# Supplementary Note: Single-Residue Substitutions in a Helical Minibinder Against a Bacteroidota Transcriptional Regulator

## Starting design and its modelled pose

The target was a helix-turn-helix transcriptional regulator from Bacteroidota, possibly a single domain of a longer protein. Regulators of this family typically bind DNA. All structures and binding outcomes given here were computed by a prediction model; none was measured in a laboratory.

Target sequence: MIENVCHKKEIMAIHDSMDVLSGKWKISILSSMCYYKERRFSDILNDLKGISNKQLSKELKELEQNKLVERTVLNTQPVAVNYKLTEYGWTLQDIIYNLANWGEKHRQVIFGDR

The binder was a 75-residue helical minibinder.

Starting design: PEISKMTLKQVVDYLVELKARIEANPTEELKAEFEAAMSRLMLLVDEPEAWEAVSDDDEVDENINDAFKFYRQLQ

In the modelled complex, helix 2 of the binder lay along the target's strands, where Leu43 rested on target Val73 and Val79 and Ser39 hydrogen-bonded to the backbone of Val79. The loop that followed placed two acids, Asp46 and Glu47, beside target Arg71, with Glu47 also paired to Lys61. Helix 3 contributed Pro48 against Lys61 and Trp51 against Asn53 and Lys54. Helix 4 covered the target's helices: Asp61 and Asn65 hydrogen-bonded to Asn53, Ile64 leaned on the same residue, and Phe68 sat on Ser42. Each design below carried one substitution and was compared with the current lead, which at first was this starting design.

## Acidic loop, helix 2 and the N-terminus

The first design changed aspartate 46 to glutamate. Modelled in complex with the target, the variant was seemingly a much weaker binder, and the starting design remained the lead. Asp46 had touched target Phe41, Arg71 and Tyr83, with a salt bridge to Arg71 and a hydrogen bond to Tyr83. Glu46 kept both polar bonds, but binder Leu43 lost Val73 and Val79, and Glu47 lost its backbone hydrogen bond to Ser57. The longer side chain probably fitted this spot poorly.

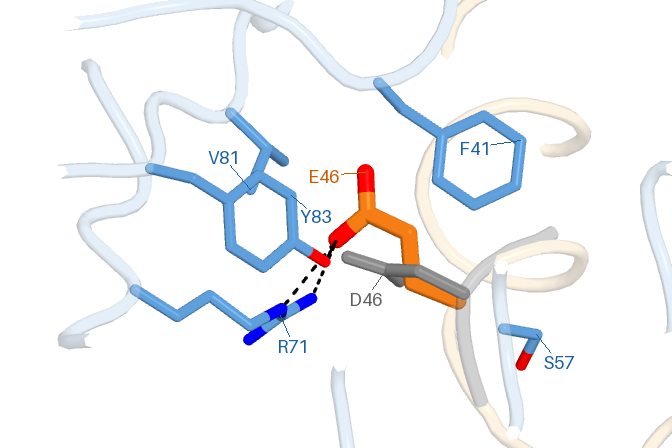
Close-up of aspartate 46 to glutamate, with the old side chain in gray, the new one in orange and target residues Phe41, Ser57, Arg71, Val81 and Tyr83 in blue. In every panel, a dashed line is a polar contact in that particular model; some don't hold up in repeat predictions, and the text doesn't count them.

The next design changed serine 39 to valine. With this substitution in the binder, predicted affinity for the target fell sharply, and the lead was unchanged. Ser39, on helix 2, had hydrogen-bonded to the backbone of target Val79 while resting against that residue. Val39 kept only the contact, and neighbouring Leu43 lost its own hold on Val79. A likely reason is that valine's nonpolar side chain cannot hydrogen-bond.

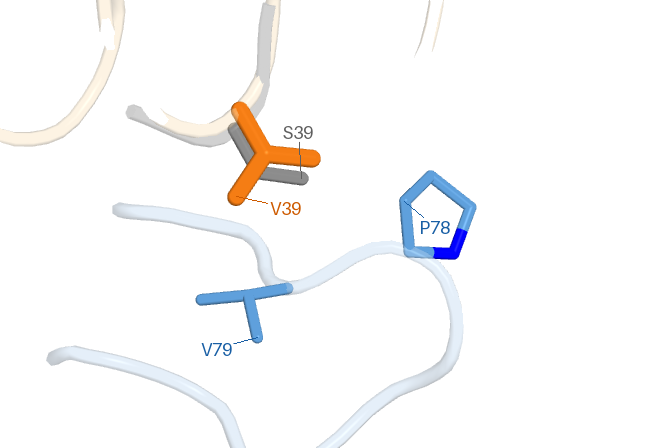
Close-up of serine 39 to valine, near target residues Pro78 and Val79.

Serine 4 to glutamate came next: predicted binding held steady versus the current lead, which was kept. Residue 4 lies in the loop at the binder's N-terminus, and neither side chain had a lasting contact with the target. The added negative charge was probably too remote to matter.

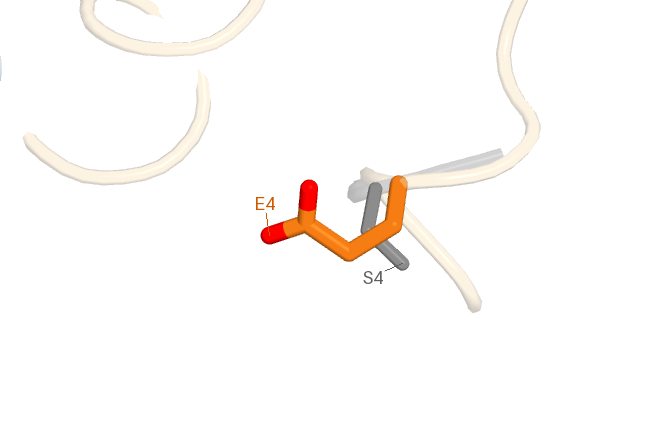
Close-up of serine 4 to glutamate, with no target residue near enough to be drawn.

Glutamate 47 to aspartate was predicted to render the binder about as potent as the current lead, and it was not carried forward. Glu47 had formed salt bridges with target Lys61 and Arg71, plus a backbone hydrogen bond to Ser57. The shorter Asp47 retained only the backbone bond. Its negative charge, still near two basic residues, may have been enough to preserve the prediction.

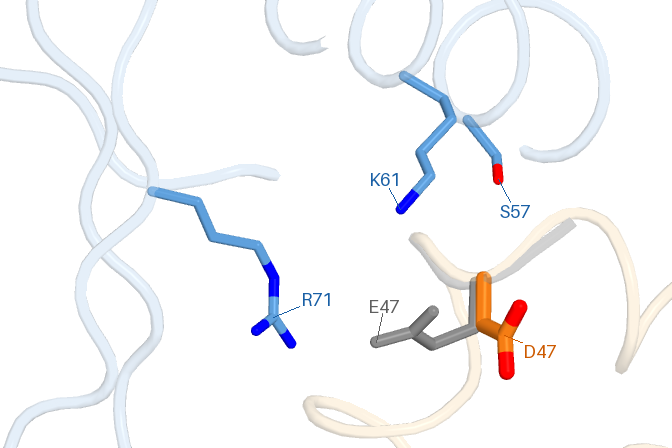
Close-up of glutamate 47 to aspartate, beside target residues Ser57, Lys61 and Arg71.

## Helix 4 and the Asn53–Lys54 patch

Asparagine 65 to tyrosine followed. As far as predicted binding to the target went, it was strongly detrimental, and the lead stood. Asn65 had hydrogen-bonded to target Asn53. The model could not place the tyrosine variant reliably, so its contacts cannot be read. The large aromatic ring probably did not fit where a small amide had sat.

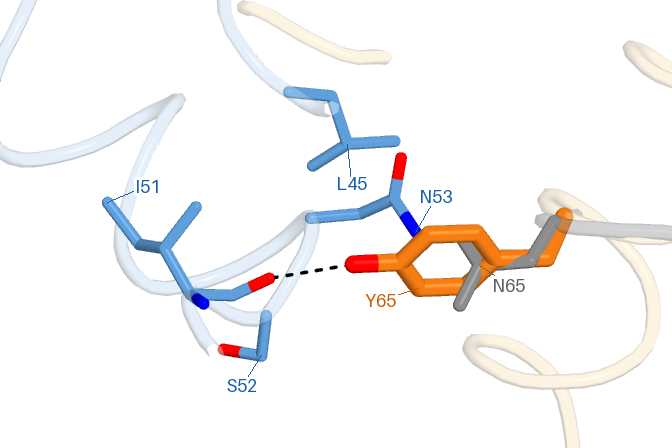
Close-up of asparagine 65 to tyrosine, around target residues Leu45, Ile51, Ser52 and Asn53.

In the next design, glutamate 62 became arginine. The variant, modelled in complex with the target, was seemingly a stronger binder, and it became the current lead. Residue 62, on helix 4, had no lasting target contact before or after. Nearby, the salt bridge to target Lys54 passed from binder Asp56 to Asp57, and Phe68 gained Leu45, while Asp46 lost its packing against Tyr83. These shifts do not clearly explain the gain.

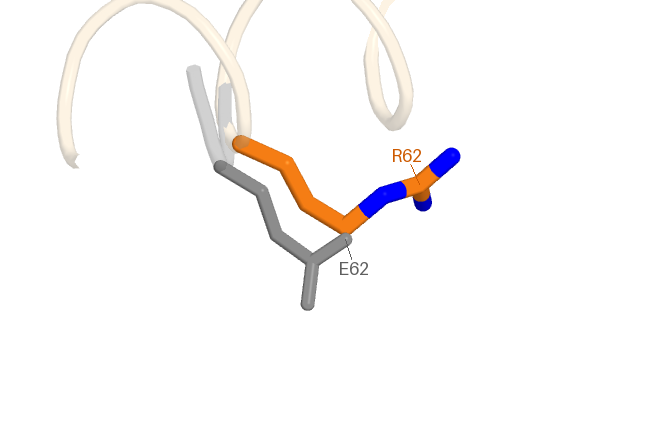
Close-up of glutamate 62 to arginine, with no target residue near enough to be drawn.

Aspartate 57 to asparagine was tried on that new lead. With it in place, predicted affinity for the target held, and the lead did not change. Asp57 had both touched target Lys54 and formed a salt bridge with it; Asn57 kept the touch and lost the charge pairing. That single salt bridge apparently counted for little in the prediction.

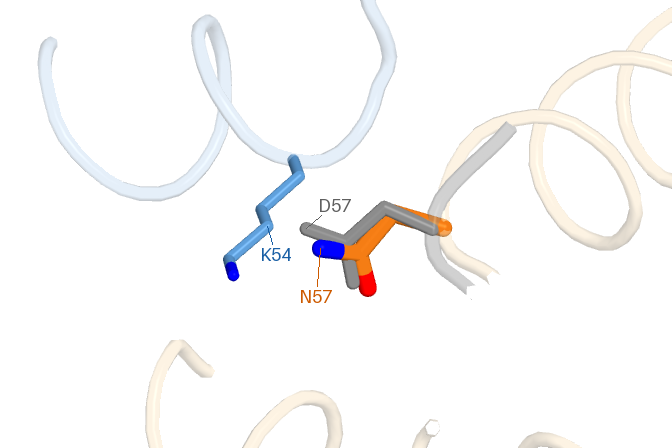
Close-up of aspartate 57 to asparagine, at target residue Lys54.

## Helix 2 and helix 4 across the strands and Asn53

Leucine 43 to arginine: predicted binding deteriorated versus the current lead, which was retained. Leu43, on helix 2, had bridged target Val73 and Val79. Arg43 still reached Val79 but lost Val73. A charged side chain was probably a poor partner for this pair of nonpolar residues.

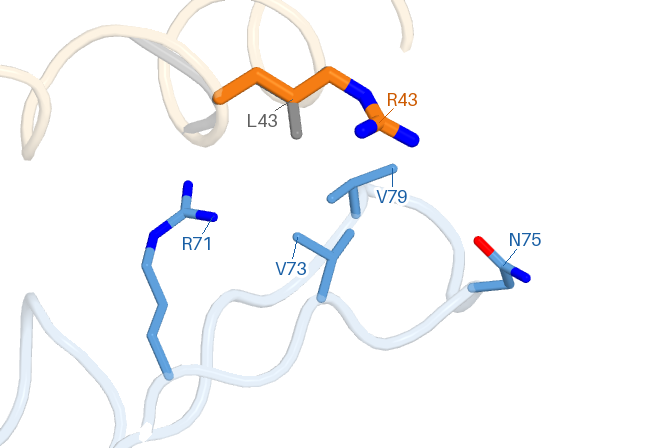
Close-up of leucine 43 to arginine, near target residues Arg71, Val73, Asn75 and Val79.

Aspartate 61 to arginine was predicted to render the binder far less potent than the current lead, and it was dropped. Asp61, on helix 4, had rested on target Ser52 and hydrogen-bonded to Asn53, through both that residue's side chain and its backbone. No dependable pose emerged for the arginine variant, so its new contacts are unknown. Arginine is much larger and oppositely charged, which probably suited a site next to Lys54 badly.

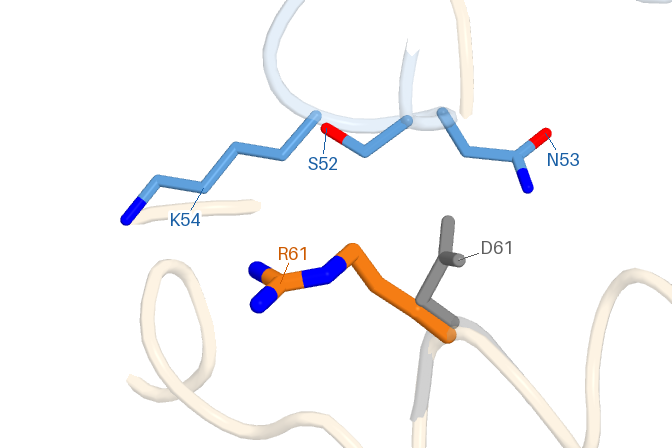
Close-up of aspartate 61 to arginine, laid onto the earlier design's pose, with target residues Ser52, Asn53 and Lys54.

Methionine 42 to glutamate was next. As far as predicted binding to the target went, it was neutral, and the lead stayed in place. Met42, on helix 2, had lain against target Val79; Glu42 instead paired with Arg40 and touched Val81. Around it, Asp46 regained contact with Arg71 and Tyr83 and Glu35 reached Pro78, but Met38 lost Pro78, Ser39 lost its packing on Val79 and Glu47 lost its backbone bond to Ser57. The new charge pairing was perhaps offset by these losses.

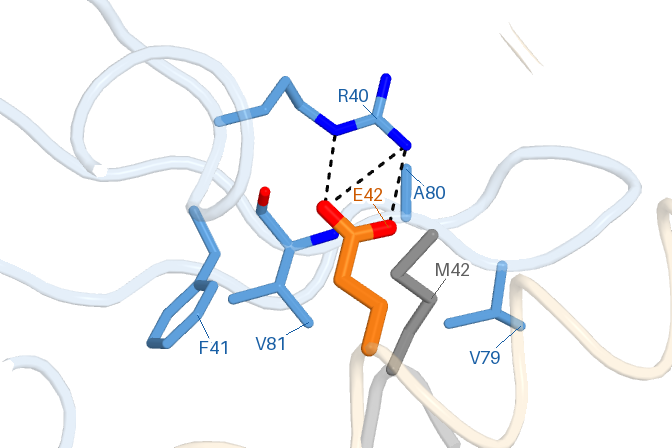
Close-up of methionine 42 to glutamate, among target residues Arg40, Phe41, Val79, Ala80 and Val81.

The following design took isoleucine 64 to methionine. Modelled in complex with the target, the variant was seemingly a weaker binder, and the lead was kept. Both side chains touched target Asn53, so the direct contact does not account for the drop. Elsewhere Val45 lost Asn53, Met38 lost Pro78 and Glu47 lost its backbone bond to Ser57, although Asp46 gained Arg71 and Phe68 gained Phe41. Methionine's longer, more flexible chain may have fitted less snugly than isoleucine.

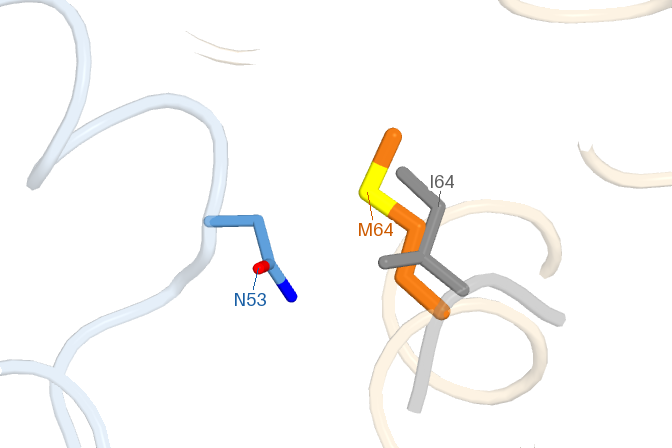
Close-up of isoleucine 64 to methionine, at target residue Asn53.

## The loop again and the start of helix 3

Position 46 was revisited with aspartate 46 to glycine. With this substitution in the binder, predicted affinity for the target rose, and the variant became the current lead. Asp46 had touched Phe41, bridged to Arg71 and hydrogen-bonded to Tyr83. Gly46 gave up all three and kept only its backbone hydrogen bond to Ser57, while Leu43 gained a backbone hydrogen bond to Arg71. Phe68 lost Leu45 and Met38 lost Pro78. Taken with the poor result for the longer glutamate, this suggests that a small residue fits here best.

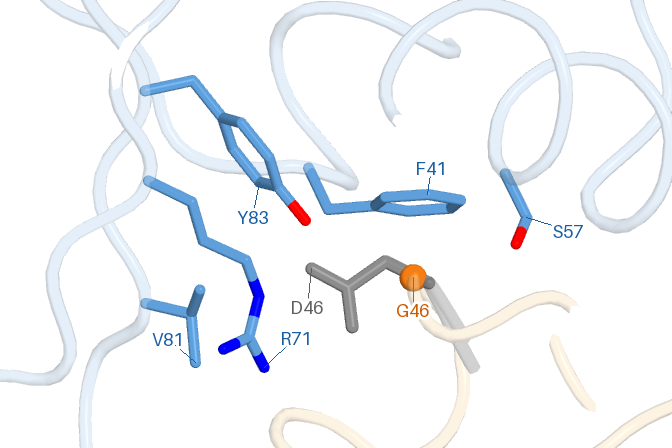
Close-up of aspartate 46 to glycine, near target residues Phe41, Ser57, Arg71, Val81 and Tyr83.

Proline 48 to methionine: predicted binding deteriorated versus the current lead, which was not replaced. Pro48 opens helix 3 and had sat against target Lys61. Met48 turned to Ser57 and Lys58 instead, and Glu47 lost its salt bridge with Lys61. The bulkier, flexible side chain probably disturbed that pairing.

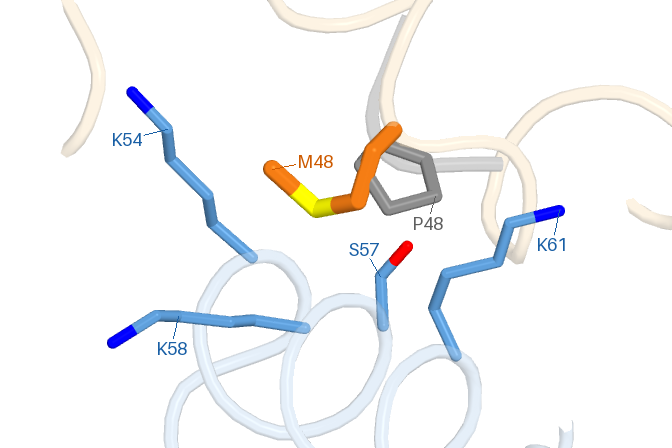
Close-up of proline 48 to methionine, by target residues Lys54, Ser57, Lys58 and Lys61.

## Lys54, the valine pair and the basic patch

Aspartate 57 to glutamate was predicted to render the binder about as potent as the current lead, and it was not adopted. Glu57 touched target Lys54 and formed a salt bridge with it, just as Asp57 had. The two acids carry the same charge, which probably explains the match.

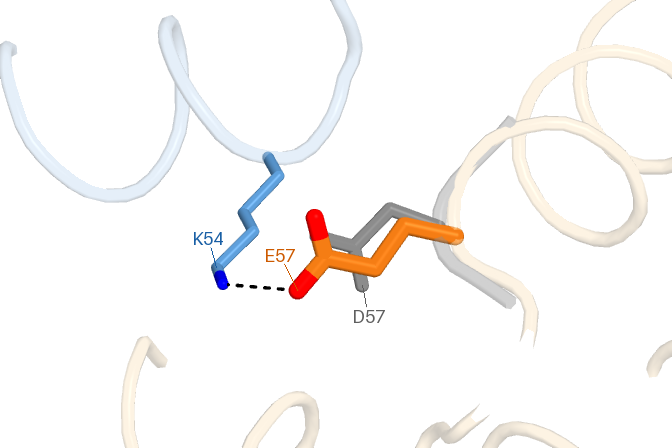
Close-up of aspartate 57 to glutamate, at target residue Lys54.

Leucine 43 to tyrosine was then tested. As far as predicted binding to the target went, it was detrimental, and the lead held its place. Tyr43 kept the backbone hydrogen bond to Arg71 and the contact with Val73, but lost Val79. The large, rigid ring probably could not cover both valines as leucine had.

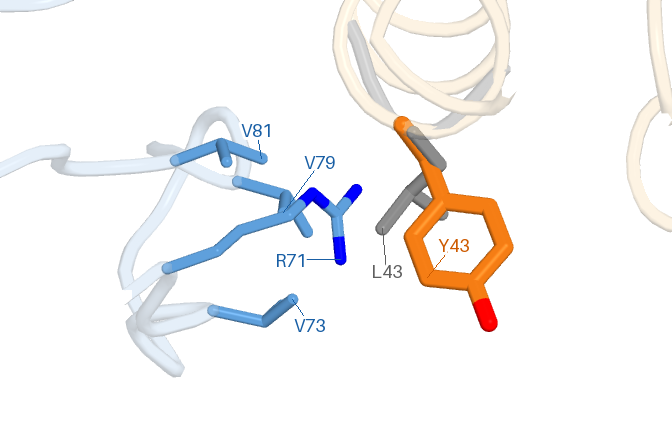
Close-up of leucine 43 to tyrosine, with target residues Arg71, Val73, Val79 and Val81.

The next design turned glutamate 47 into leucine. Modelled in complex with the target, the variant was seemingly a weaker binder, and the lead was unchanged. Leu47 kept the backbone hydrogen bond to Ser57 and lay against Arg71, but both salt bridges, to Lys61 and Arg71, were gone. Since aspartate had been tolerated here, the missing negative charge is the likely reason.

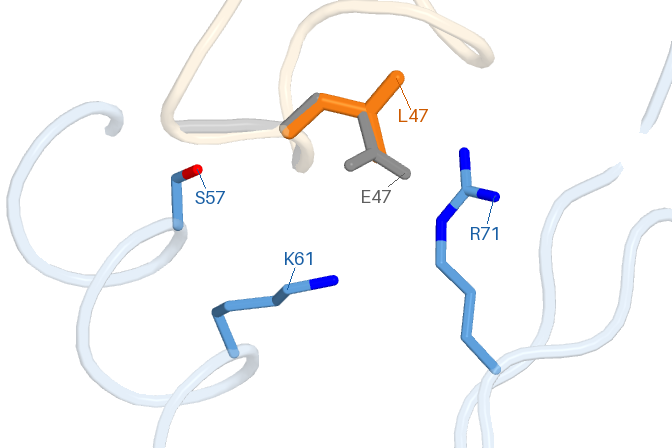
Close-up of glutamate 47 to leucine, beside target residues Ser57, Lys61 and Arg71.

## Helix 2 at Val79 and the helix 3 proline

Serine 39 to lysine followed. With this substitution in the binder, predicted affinity for the target fell sharply, and the lead was retained. Lys39 still touched target Val79 but, like valine before it, lacked the hydrogen bond to that residue's backbone. A long, charged chain was probably a poor replacement for a small hydroxyl.

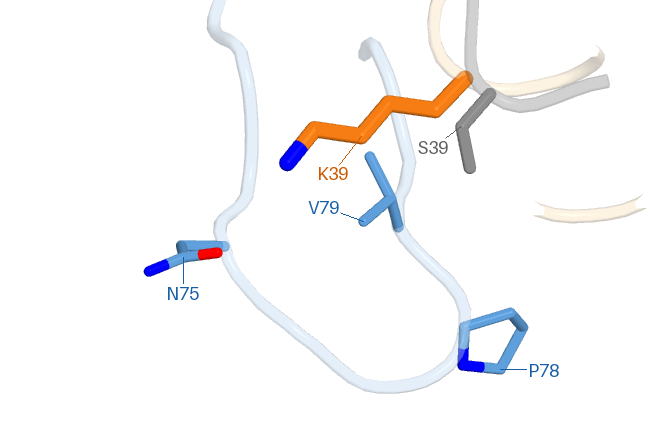
Close-up of serine 39 to lysine, near target residues Asn75, Pro78 and Val79.

Methionine 42 to asparagine: predicted binding improved over the current lead, and the variant took its place. Met42 had by then made only glancing contact with target Arg71, Val79 and Val81. Asn42 hydrogen-bonded to the backbone of Val79, and Phe68 on helix 4 gained Phe41 and Leu45. The added hydrogen bond from a compact polar side chain probably helped.

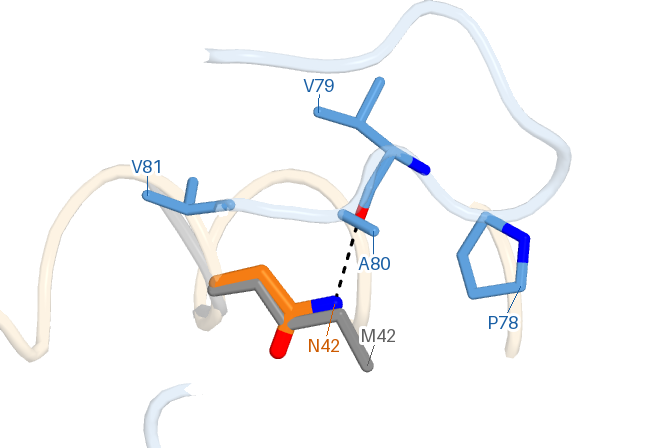
Close-up of methionine 42 to asparagine, along target residues Pro78, Val79, Ala80 and Val81.

Proline 48 to leucine was predicted to render the binder far less potent than the current lead, and it was rejected. Pro48 had rested on target Ser57 and Lys61; Leu48 touched only Lys58, and Glu47 again lost its salt bridge with Lys61. As with methionine, a larger flexible side chain probably fitted poorly.

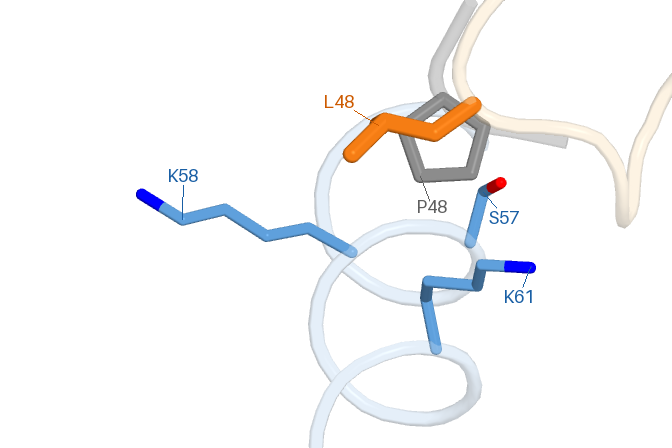
Close-up of proline 48 to leucine, by target residues Ser57, Lys58 and Lys61.

## The final design

The best design overall was the last lead, which carried glutamate 62 to arginine, aspartate 46 to glycine and methionine 42 to asparagine. It was predicted to bind far better than the starting design, in a confidently modelled pose.

Final design: PEISKMTLKQVVDYLVELKARIEANPTEELKAEFEAAMSRLNLLVGEPEAWEAVSDDDEVDRNINDAFKFYRQLQ

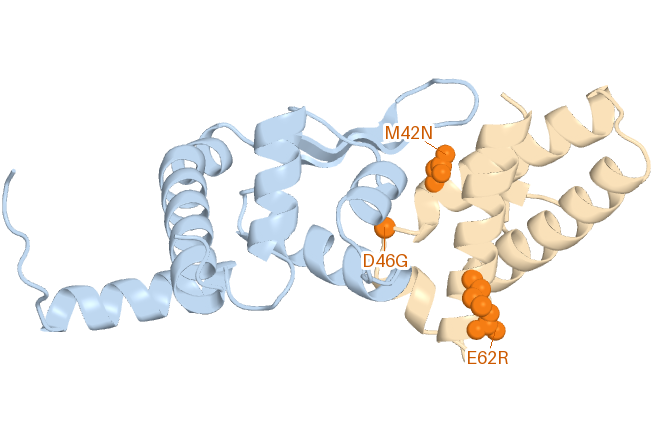
The whole final complex, with the target in pale blue, the binder in pale orange and the side chains that differ from the start as orange spheres.

## What this target wants from a binder

The predictions favored small polar side chains opposite the backbone of target Val79. Serine at position 39 outperformed valine and lysine, and asparagine at 42 improved on methionine, whereas glutamate there made no clear difference. Between them, position 43 called for leucine, which covered Val73 and Val79 together; arginine and tyrosine each lost one of the two.

In the loop, position 46 favored glycine, even at the cost of polar bonds, and glutamate was best avoided. Position 47 needed a negative charge facing Lys61 and Arg71: aspartate served about as well as glutamate, and leucine did not. Proline was preferred at 48, where methionine and leucine both cost the neighbouring salt bridge to Lys61.

On helix 4, Asn53 was the anchor. Aspartate at 61 and asparagine at 65 hydrogen-bonded to it, and the bulky replacements tried there, arginine and tyrosine, were strongly disfavored. Isoleucine at 64 was preferred to methionine. Position 57, facing Lys54, was tolerant, accepting aspartate, glutamate or asparagine. Arginine at 62 helped without touching the target, for reasons the contacts leave open, and position 4 appeared indifferent to the one change tried.